Reading a Binder Interface Through Its Substitutions

The target here is a DUF2147 domain-containing protein from Roseibium, possibly shown as a single domain of it. The binder is a minibinder of 82 residues. Structures and outcomes alike are computed: every effect below comes from a prediction model's view of the interface, and no experiment has confirmed any of them.

Target sequence: MKTCWKPARAVYPVCAAVFISMLAMSAPARAETGGIAGDWVTPAGATVRIGPCGETACGRIVDFVPPPGHSVESTRDLNNQDSSKRNRKILGLAVLYELRESGRDLKGRVYDPRRGFSADATVTPAGGDRLTIKGCVRVIFQMCEKETWRRAR

Starting binder sequence: DDDDDFDEDVDFSGFRPSSDDEDLQEYKRRLRADARSRGGPSDAERDAHYRLFRRAFRRAGINDEELIERVFEKIYDAAISQ

Backbone model:
């Protein structure tokens, strides 16, 4: 009867390699806000909080200078081109929405409650404490508006 | 060539067209051609173009009368003056 020699040891670190592979497979695949998360102050004195909104980023009004005779709580979206939206509060309103990373920018939509309509947005970080917000519409031709927002204290 | 007037520094006080936008240049050519075909610009010809312009913006959901008028006047003046 021939003696069988033992095959390669079961102590080979195959289980450790499997664990390492499983952990590596769980690497994050989430979209990020491109470093623009936080509170930003607009030229009109509103504070917009930018953060994750599911698979995209959005920015919601968290403070602003209300018109005379109103409070931040009583101010409504009265200029909205859609009459069914005019009774919604300005406080908490998403003014940046559907933002997705596009190179060093984020692209999505911007809504200006003063004008009552939305535009195509490009959000460009500048120097860590500034954002350039470019809103564009195209009717007969393209026209755009730019603002600079500053990081809140 | 690609760096249009819109990249001008600082404070844009409103929506502005890019001087290099091809649809803008075509629109200006149409305004010039129509004025020339009528023997020169007139208030009636300008007002007719303004009404069409305003209607297009309103259908797109832009009802800011001051914005619409300001943009049209700038474009019309540029088109007629060459």
């Amino acid at each position: 009867m021939k003696t069988c020699w033992k095959p390669a040891r079961a102590v080979y670190p195959v289980c450790a390699a499997v664990f390492i592979s499983m952990l590596a497979m769980s690497a994050p695949a989430r979209a990020e806000t491109g470093g623009i998360a936080g509170d930003w102050v607009t030229p009109a004195g509103a504070t917009v909080r930018i953060g994750p909104c599911g698979e995209t980023a959005c920015g919601r009004i968290v403070d602003f200078v209300p018109p005379p005779g109103h409070s931040v709580e009583s101010t409504r979206d009265l200029n909205n081109q859609d009459s069914s939206k005019r009774n919604r509060k300005i406080l908490g309103l998403a003014v940046l929405y559907e933002l997705r990373e596009s190179g060093r920018d984020l692209k999505g939509r911007v809504y200006d409650p003063r004008r009552g309509f939305s535009a195509d947005a490009t959000v460009t970080p500048a120097g860590g404490d500034r954002l350039t917000i470019k809103g564009c519409v195209r009717v007969i031709f393209q026209m755009c508006e730019k603002e600079t927002w500053r990081r809140a204290r | 060539d690609d760096d249009d007037d819109f990249d001008e520094d600082v404070d844009f006080s409103g929506f502005r067209p890019s001087s290099d936008d091809e649809d803008l240049q075509e629109y200006k050519r149409r305004l010039r051609a129509d004025a020339r075909s009528r023997g020169g610009p007139s208030d009636a010809e300008r007002d007719a173009h303004y009404r069409l312009f305003r209607r297009a913006f309103r259908r797109a959901g832009i009802n800011d009368e001051e914005l619409i008028e300001r943009v049209f006047e700038k474009i019309y003046d540029a088109a007629i003056s060459q």

The starting design sits against a largely greasy surface on the target, formed by strand residues F117, V137 and M143 and loop residues V139, I140 and F141. The binder's P17, D23, L24, Y27, F53 and V71 all touch target F141, while its F57 and A60 reach V139. Around this patch the contacts are polar: binder D21 and D23 form salt bridges with target R138, binder N63 hydrogen-bonds to target Q81, and the backbone of binder R16 hydrogen-bonds to the backbone of target C144. Each trial changes the best design so far, called the baseline. Try to answer each question before reading on.

Does F57→L compromise recognition of the target? No, recognition is predicted to be about the same, and the baseline stays as it is. Residue 57 lies on the binder's third helix, where the phenylalanine rests against target V139 and M143. Leucine keeps V139 but loses M143. Presumably its greasy side chain still suits this patch well enough.

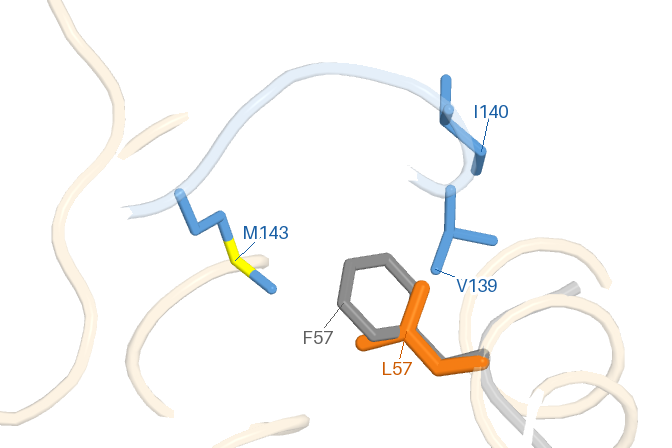
F57→L in close-up, with the old side chain gray, the new one orange, and target residues V139, I140 and M143 blue. Only one of the repeated predictions is pictured each time, with dashes for its possible hydrogen bonds; the description keeps to bonds found in a majority of the models.

Describe how the F6→Q/D23→F variant binds the target compared with the baseline. It is predicted to bind far more weakly, so the baseline is kept. Loop residue 6 has no steady contact before or after. On helix 2, D23 pairs with target R138 and touches F141; phenylalanine keeps only F141. Losing a negative charge opposite an arginine is a likely cost, one that new hydrogen bonds from binder S18 to target Q142 do not make up for. The pair leaves each substitution's share open.

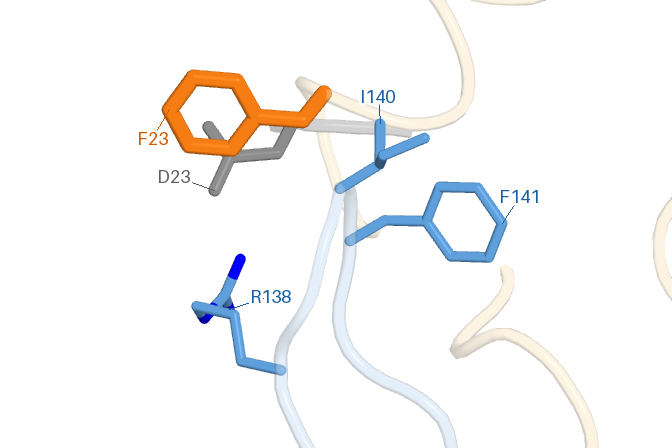
D23→F in close-up, with target residues R138, I140 and F141.

Does G61→F/D64→Q bring about stronger binding than that of the baseline? No, predicted binding weakens greatly, and the baseline stands. Both residues sit in the loop before helix 4, where G61 lightly grazes target Q81 and F117, and D64 grazes R115. The model finds no reliable placement for the variant, so its contacts cannot be read. A bulky ring in place of glycine may crowd the loop, but the two changes are not separated.

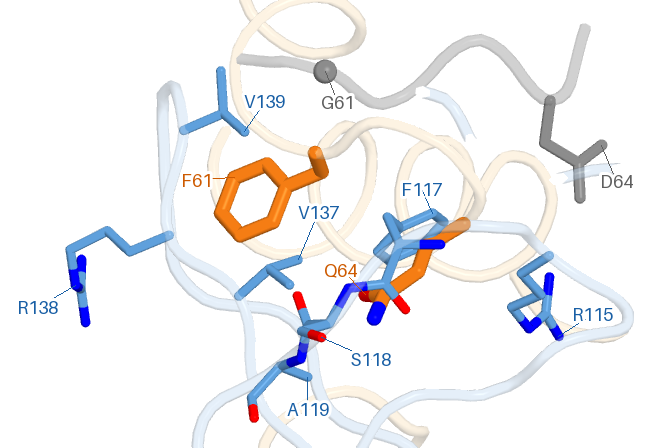
G61→F/D64→Q in close-up, the variant laid onto the earlier design's pose, with target residues R115, F117, S118, A119, V137, R138 and V139.

If it isn't too much trouble, could you let me know whether F6→M/G61→Y is likely to hurt the interaction with the target? Yes, it likely hurts it, by prediction, and the baseline does not change. Methionine at loop position 6 has no more steady contact than phenylalanine had, and tyrosine at 61 only skims Q81 and F117, as glycine did. The contacts do not explain the loss.

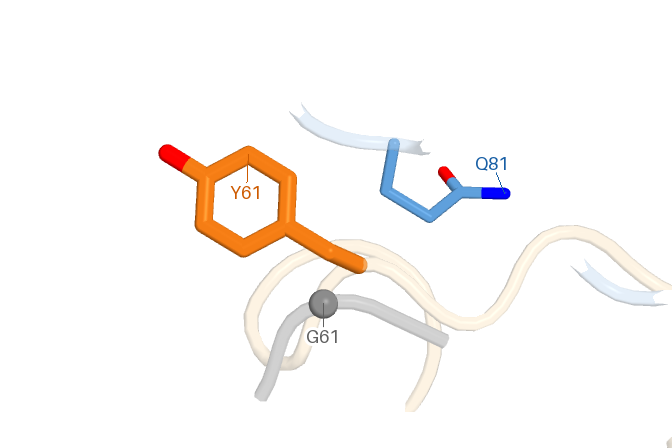
G61→Y in close-up, with target residue Q81.

Might the P17→D/D64→E variant be expected to bind the target more poorly? Yes, poorer binding is expected, and the baseline remains. Loop residue P17 lies against target F141 and M143; aspartate gives up both and makes only slight contact with K134, Q142 and C144. A charged side chain is probably a poor substitute on greasy ground. Meanwhile E64 gains a modelled salt bridge with target R115, which does not rescue the pair.

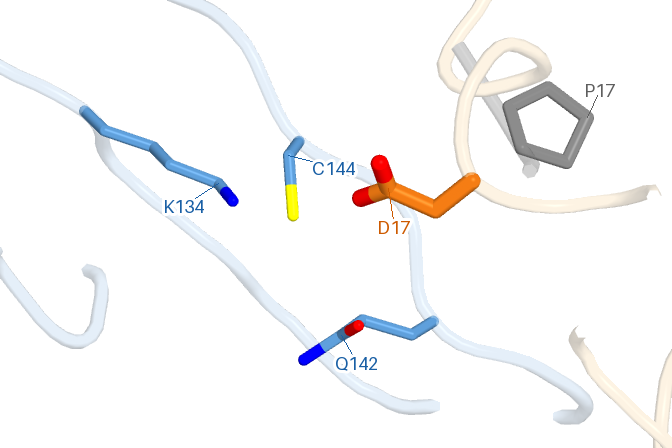
P17→D in close-up, the old binder laid onto the new pose, with target residues K134, Q142 and C144.

True or false: relative to the baseline, F6→R/D21→V would favor binding to the target. False; it is predicted to disfavor binding strongly, so the baseline is retained. Position 6 again touches nothing steadily. In the loop before helix 2, D21 forms a salt bridge with target R138, and valine has no steady contact there. Valine carries no charge to answer the arginine, which probably matters, though the arginine at position 6 could also contribute.

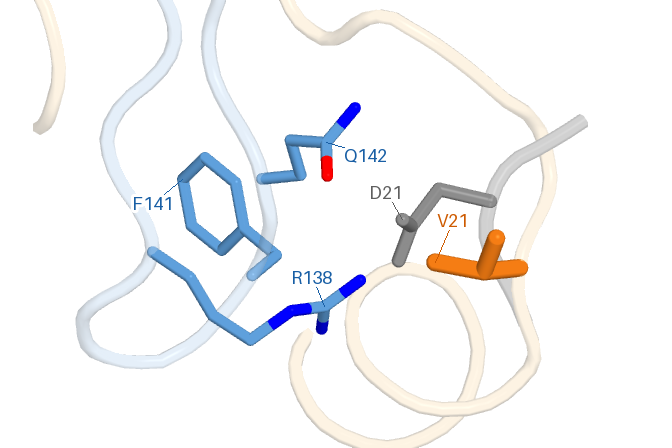
D21→V in close-up, with target residues R138, F141 and Q142.

Does F6→L/F53→R compromise recognition of the target? Yes, recognition is predicted to be compromised, and the baseline holds. F53, on helix 3, covers target I140 and F141; arginine loses both contacts. A charged side chain likely suits this greasy pair badly. Leucine at position 6 remains without steady contact, and its own effect is unresolved.

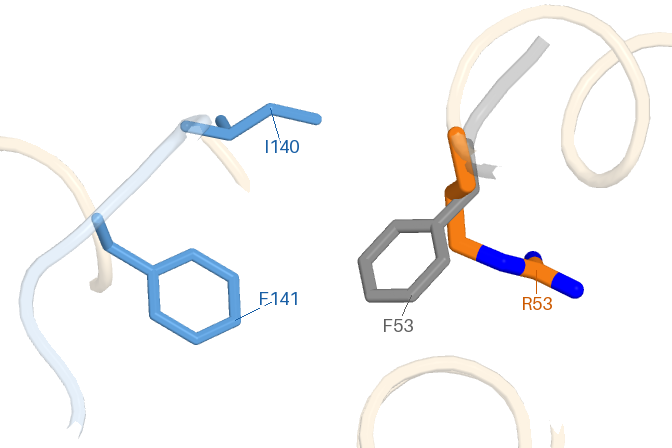
F53→R in close-up, with target residues I140 and F141.

Describe how the L24→E variant binds the target compared with the baseline. It is predicted to bind far more weakly, and the baseline is unchanged. Leucine 24, on helix 2, lies against target F141. With glutamate the model no longer gives a trustworthy pose, so no new contacts can be described. Since this substitution stands alone, the loss is its own, and placing a negative charge beside an aromatic, greasy residue is a plausible cause.

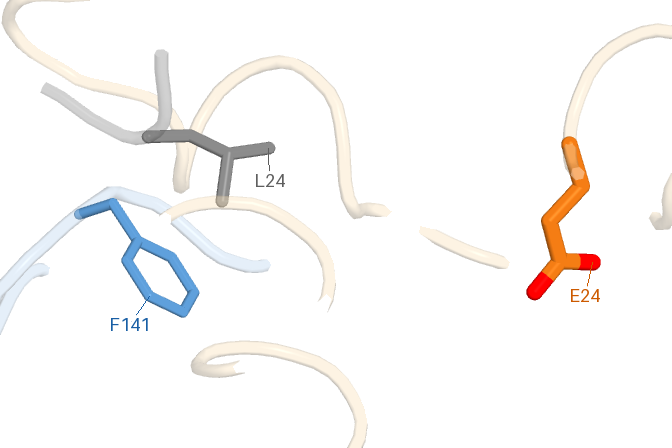
L24→E in close-up, the variant laid onto the earlier design's pose, with target residue F141.

Does F6→Q/L67→K bring about stronger binding than that of the baseline? No, predicted binding weakens by a large margin; the baseline stays. L67, on helix 4, lightly meets target R115 and F117, and lysine keeps neither in a steady way. Its positive charge is probably unwelcome near R115. Nearby, binder I62 loses F117 and N63 loses Q81, while D21's side chain gains a hydrogen bond to the backbone of Q142. Glutamine at position 6 still has no steady contact.

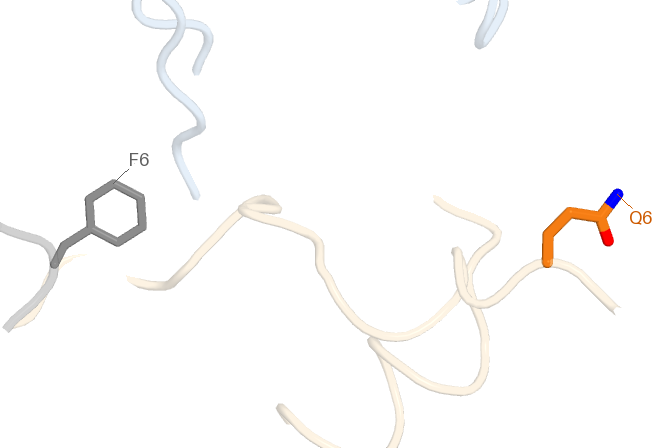
F6→Q in close-up, the old binder laid onto the new pose, with no target residue close enough to be drawn.

If it isn't too much trouble, could you let me know whether F57→Y is likely to hurt the interaction with the target? No, it should actually help, by prediction, and Y57 joins the baseline. The helix 3 side chain keeps its contacts with target V139 and M143 and adds I140. Tyrosine retains the aromatic ring and adds a polar hydroxyl, a combination that seems to suit this spot.

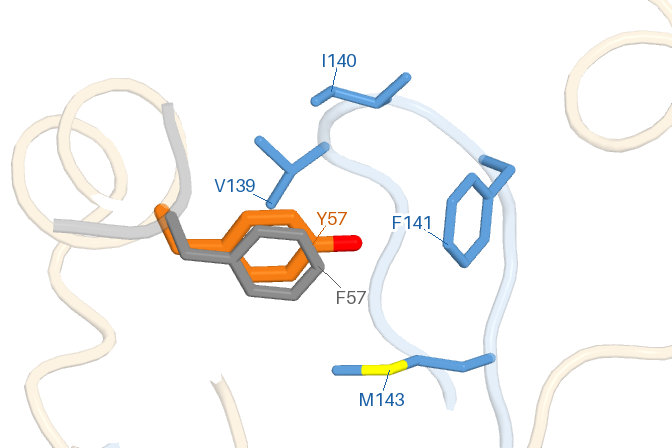
F57→Y in close-up, with target residues V139, I140, F141 and M143.

Might the D5→L/L24→F variant be expected to bind the target more poorly? Yes, much poorer binding is expected, and the baseline with Y57 is kept. Loop residue 5 has no steady contact either way. On helix 2, F24 still rests on target F141, but around it binder V71 loses F141 and L67 trades M143 for F117. The larger ring may disturb its neighbors, though the change at position 5 clouds the reading.

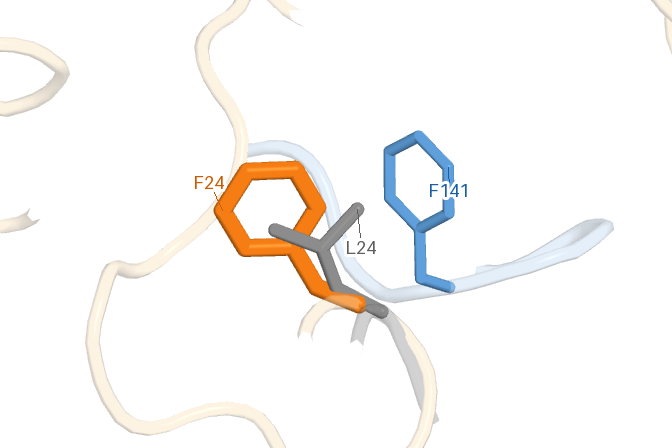
L24→F in close-up, with target residue F141.

True or false: relative to the baseline, A56→K/I75→V would favor binding to the target. True, by prediction, and both substitutions are carried forward. K56, on helix 3, still covers target I140, and V75, on helix 4, still touches F141. Elsewhere, binder S18 gains contact with Q142, including a backbone-to-backbone hydrogen bond, while L67 loses M143. Lysine's long carbon chain can plausibly lie along a greasy residue, but the pair does not show which substitution helps.

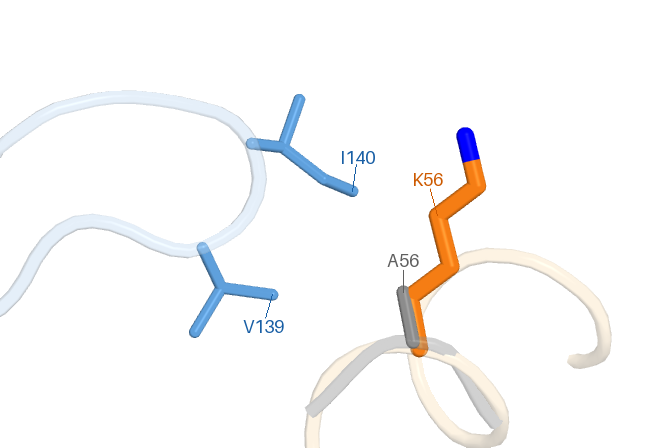
A56→K in close-up, with target residues V139 and I140.

Does S18→M/Y57→V compromise recognition of the target? Yes, recognition is predicted to be badly compromised, and the baseline stays. It loses two established partners: loop residue S18, hydrogen-bonded to target Q142, and Y57, set against V139, I140 and M143. The model is unsure where the variant sits, so new contacts cannot be judged. Methionine cannot offer serine's hydroxyl, and valine lacks the aromatic ring; either could matter.

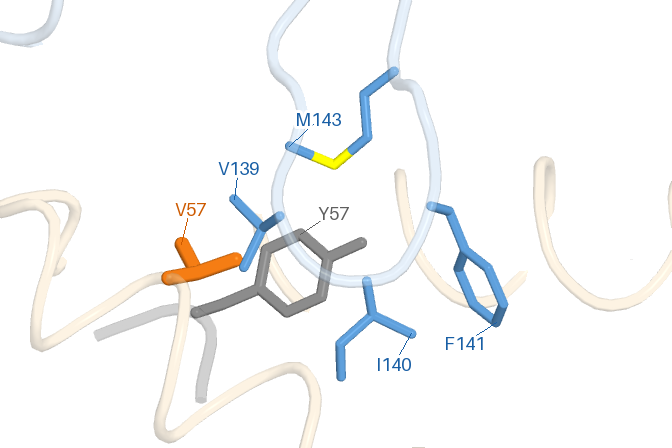
Y57→V in close-up, with target residues V139, I140, F141 and M143.

Describe how the F12→L/D21→E variant binds the target compared with the baseline. It is predicted to bind more weakly, so the baseline remains. F12, on helix 1, has no steady contact, nor does its leucine replacement. In the baseline, D21 pairs with target R138 and its side chain hydrogen-bonds to the backbone of Q142. Glutamate merely brushes R138. The charge is the same, so the extra length is a likely problem, with F12→L a possible contributor.

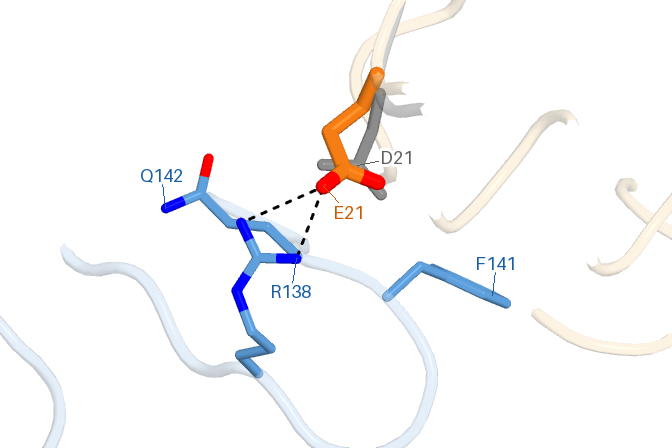
D21→E in close-up, with target residues R138, F141 and Q142.

Does L67→I bring about stronger binding than that of the baseline? No; predicted binding is about level with it, and the baseline does not change. On helix 4, L67 touches target F117. Isoleucine, equally greasy, touches F117 along with R115 and M143, yet binder D64 loses its salt bridge with R115. The gain and the loss may offset each other.

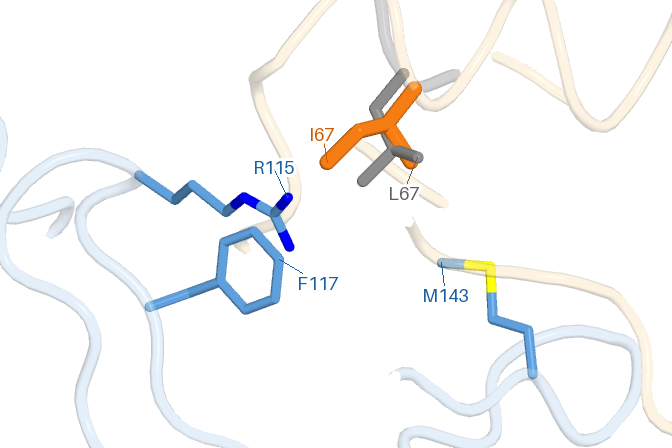
L67→I in close-up, with target residues R115, F117 and M143.

If it isn't too much trouble, could you let me know whether R16→F/Y57→V is likely to hurt the interaction with the target? Yes, it likely hurts it a great deal, by prediction, and the baseline is retained. F16 keeps the loop's backbone hydrogen bond with target C144 and adds contact with C144, E145 and K146. V57, however, holds only V139, and binder F15 loses V137 while L67 loses F117. Valine's smaller side chain may leave the patch less well covered, though the pair cannot prove it.

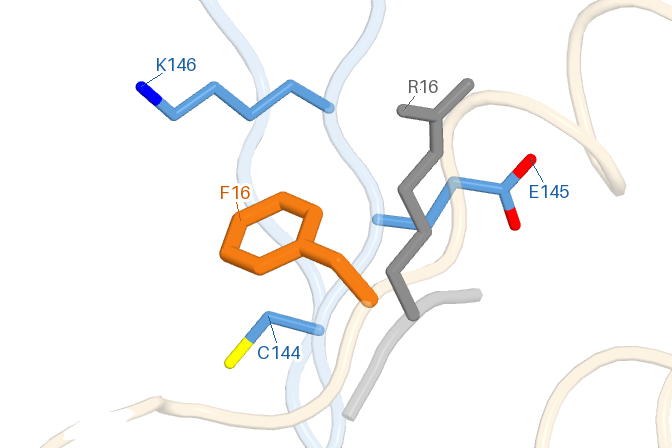
R16→F in close-up, with target residues C144, E145 and K146.

Might the G14→R/R16→I variant be expected to bind the target more poorly? No; binding should be about the same, by prediction, and the baseline stays. R14 grazes target R115, C144 and E145 just as glycine did, and I16 preserves the backbone hydrogen bond with C144. That bond does not depend on the side chain, which probably explains the tolerance.

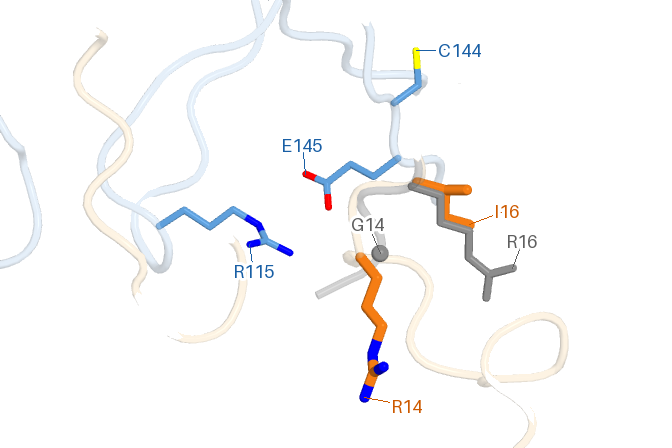
G14→R/R16→I in close-up, with target residues R115, C144 and E145.

True or false: relative to the baseline, N63→S would favor binding to the target. False; it is predicted to disfavor binding strongly, and the baseline is kept. N63, in the loop before helix 4, hydrogen-bonds to target Q81 and rests against it. The model cannot place the serine variant with confidence. Serine is polar too but shorter, so it may not reach Q81. No other change shares the blame.

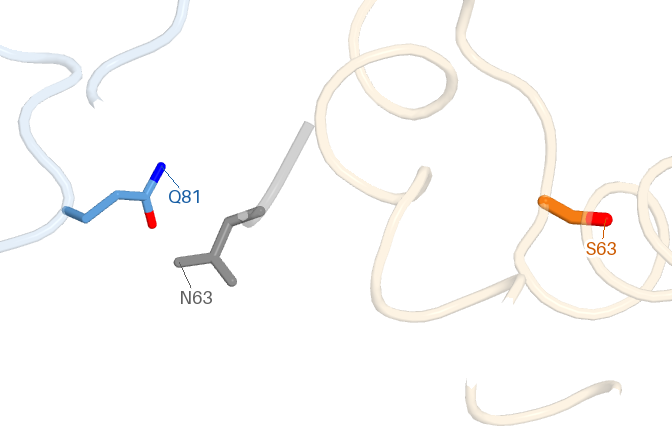
N63→S in close-up, the variant laid onto the earlier design's pose, with target residue Q81.

The overall best design is therefore the baseline carrying F57→Y, A56→K and I75→V, predicted to be far better than the start.

Final binder sequence: DDDDDFDEDVDFSGFRPSSDDEDLQEYKRRLRADARSRGGPSDAERDAHYRLFRRKYRRAGINDEELIERVFEKVYDAAISQ

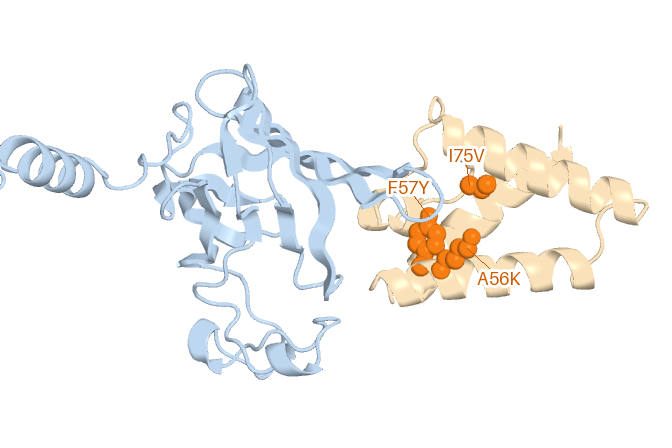
The whole final complex, with the target pale blue, the binder pale orange, and the side chains that differ from the start shown as orange spheres.

What does this target want from a binder? The predictions favor a greasy, partly aromatic face against target V139, I140, F141 and M143. At binder position 57, tyrosine does best, leucine matches phenylalanine, and valine appears only in pairs that fare badly. Position 24 favors leucine: glutamate fails alone, and phenylalanine fails in company. Positions 17 and 53 appear to want their proline and phenylalanine, since charged replacements there belong to weaker pairs. Lysine at 56 and valine at 75 are favored together, not proven separately.

Around that face, the predictions favor aspartate at 21 and 23, facing target R138, and asparagine at 63, facing Q81. Serine at 18 is worth keeping for Q142. Position 16 contributes through its backbone, and isoleucine is tolerated there. Position 67 accepts leucine or isoleucine, while lysine comes with a large loss in a pair.

What to avoid is charge on the greasy patch, loss of the acids facing R138, and, more tentatively, bulk at glycine 61. Position 6 makes no steady contact, yet every variant that changes it does worse, always alongside another substitution, so its role stays open.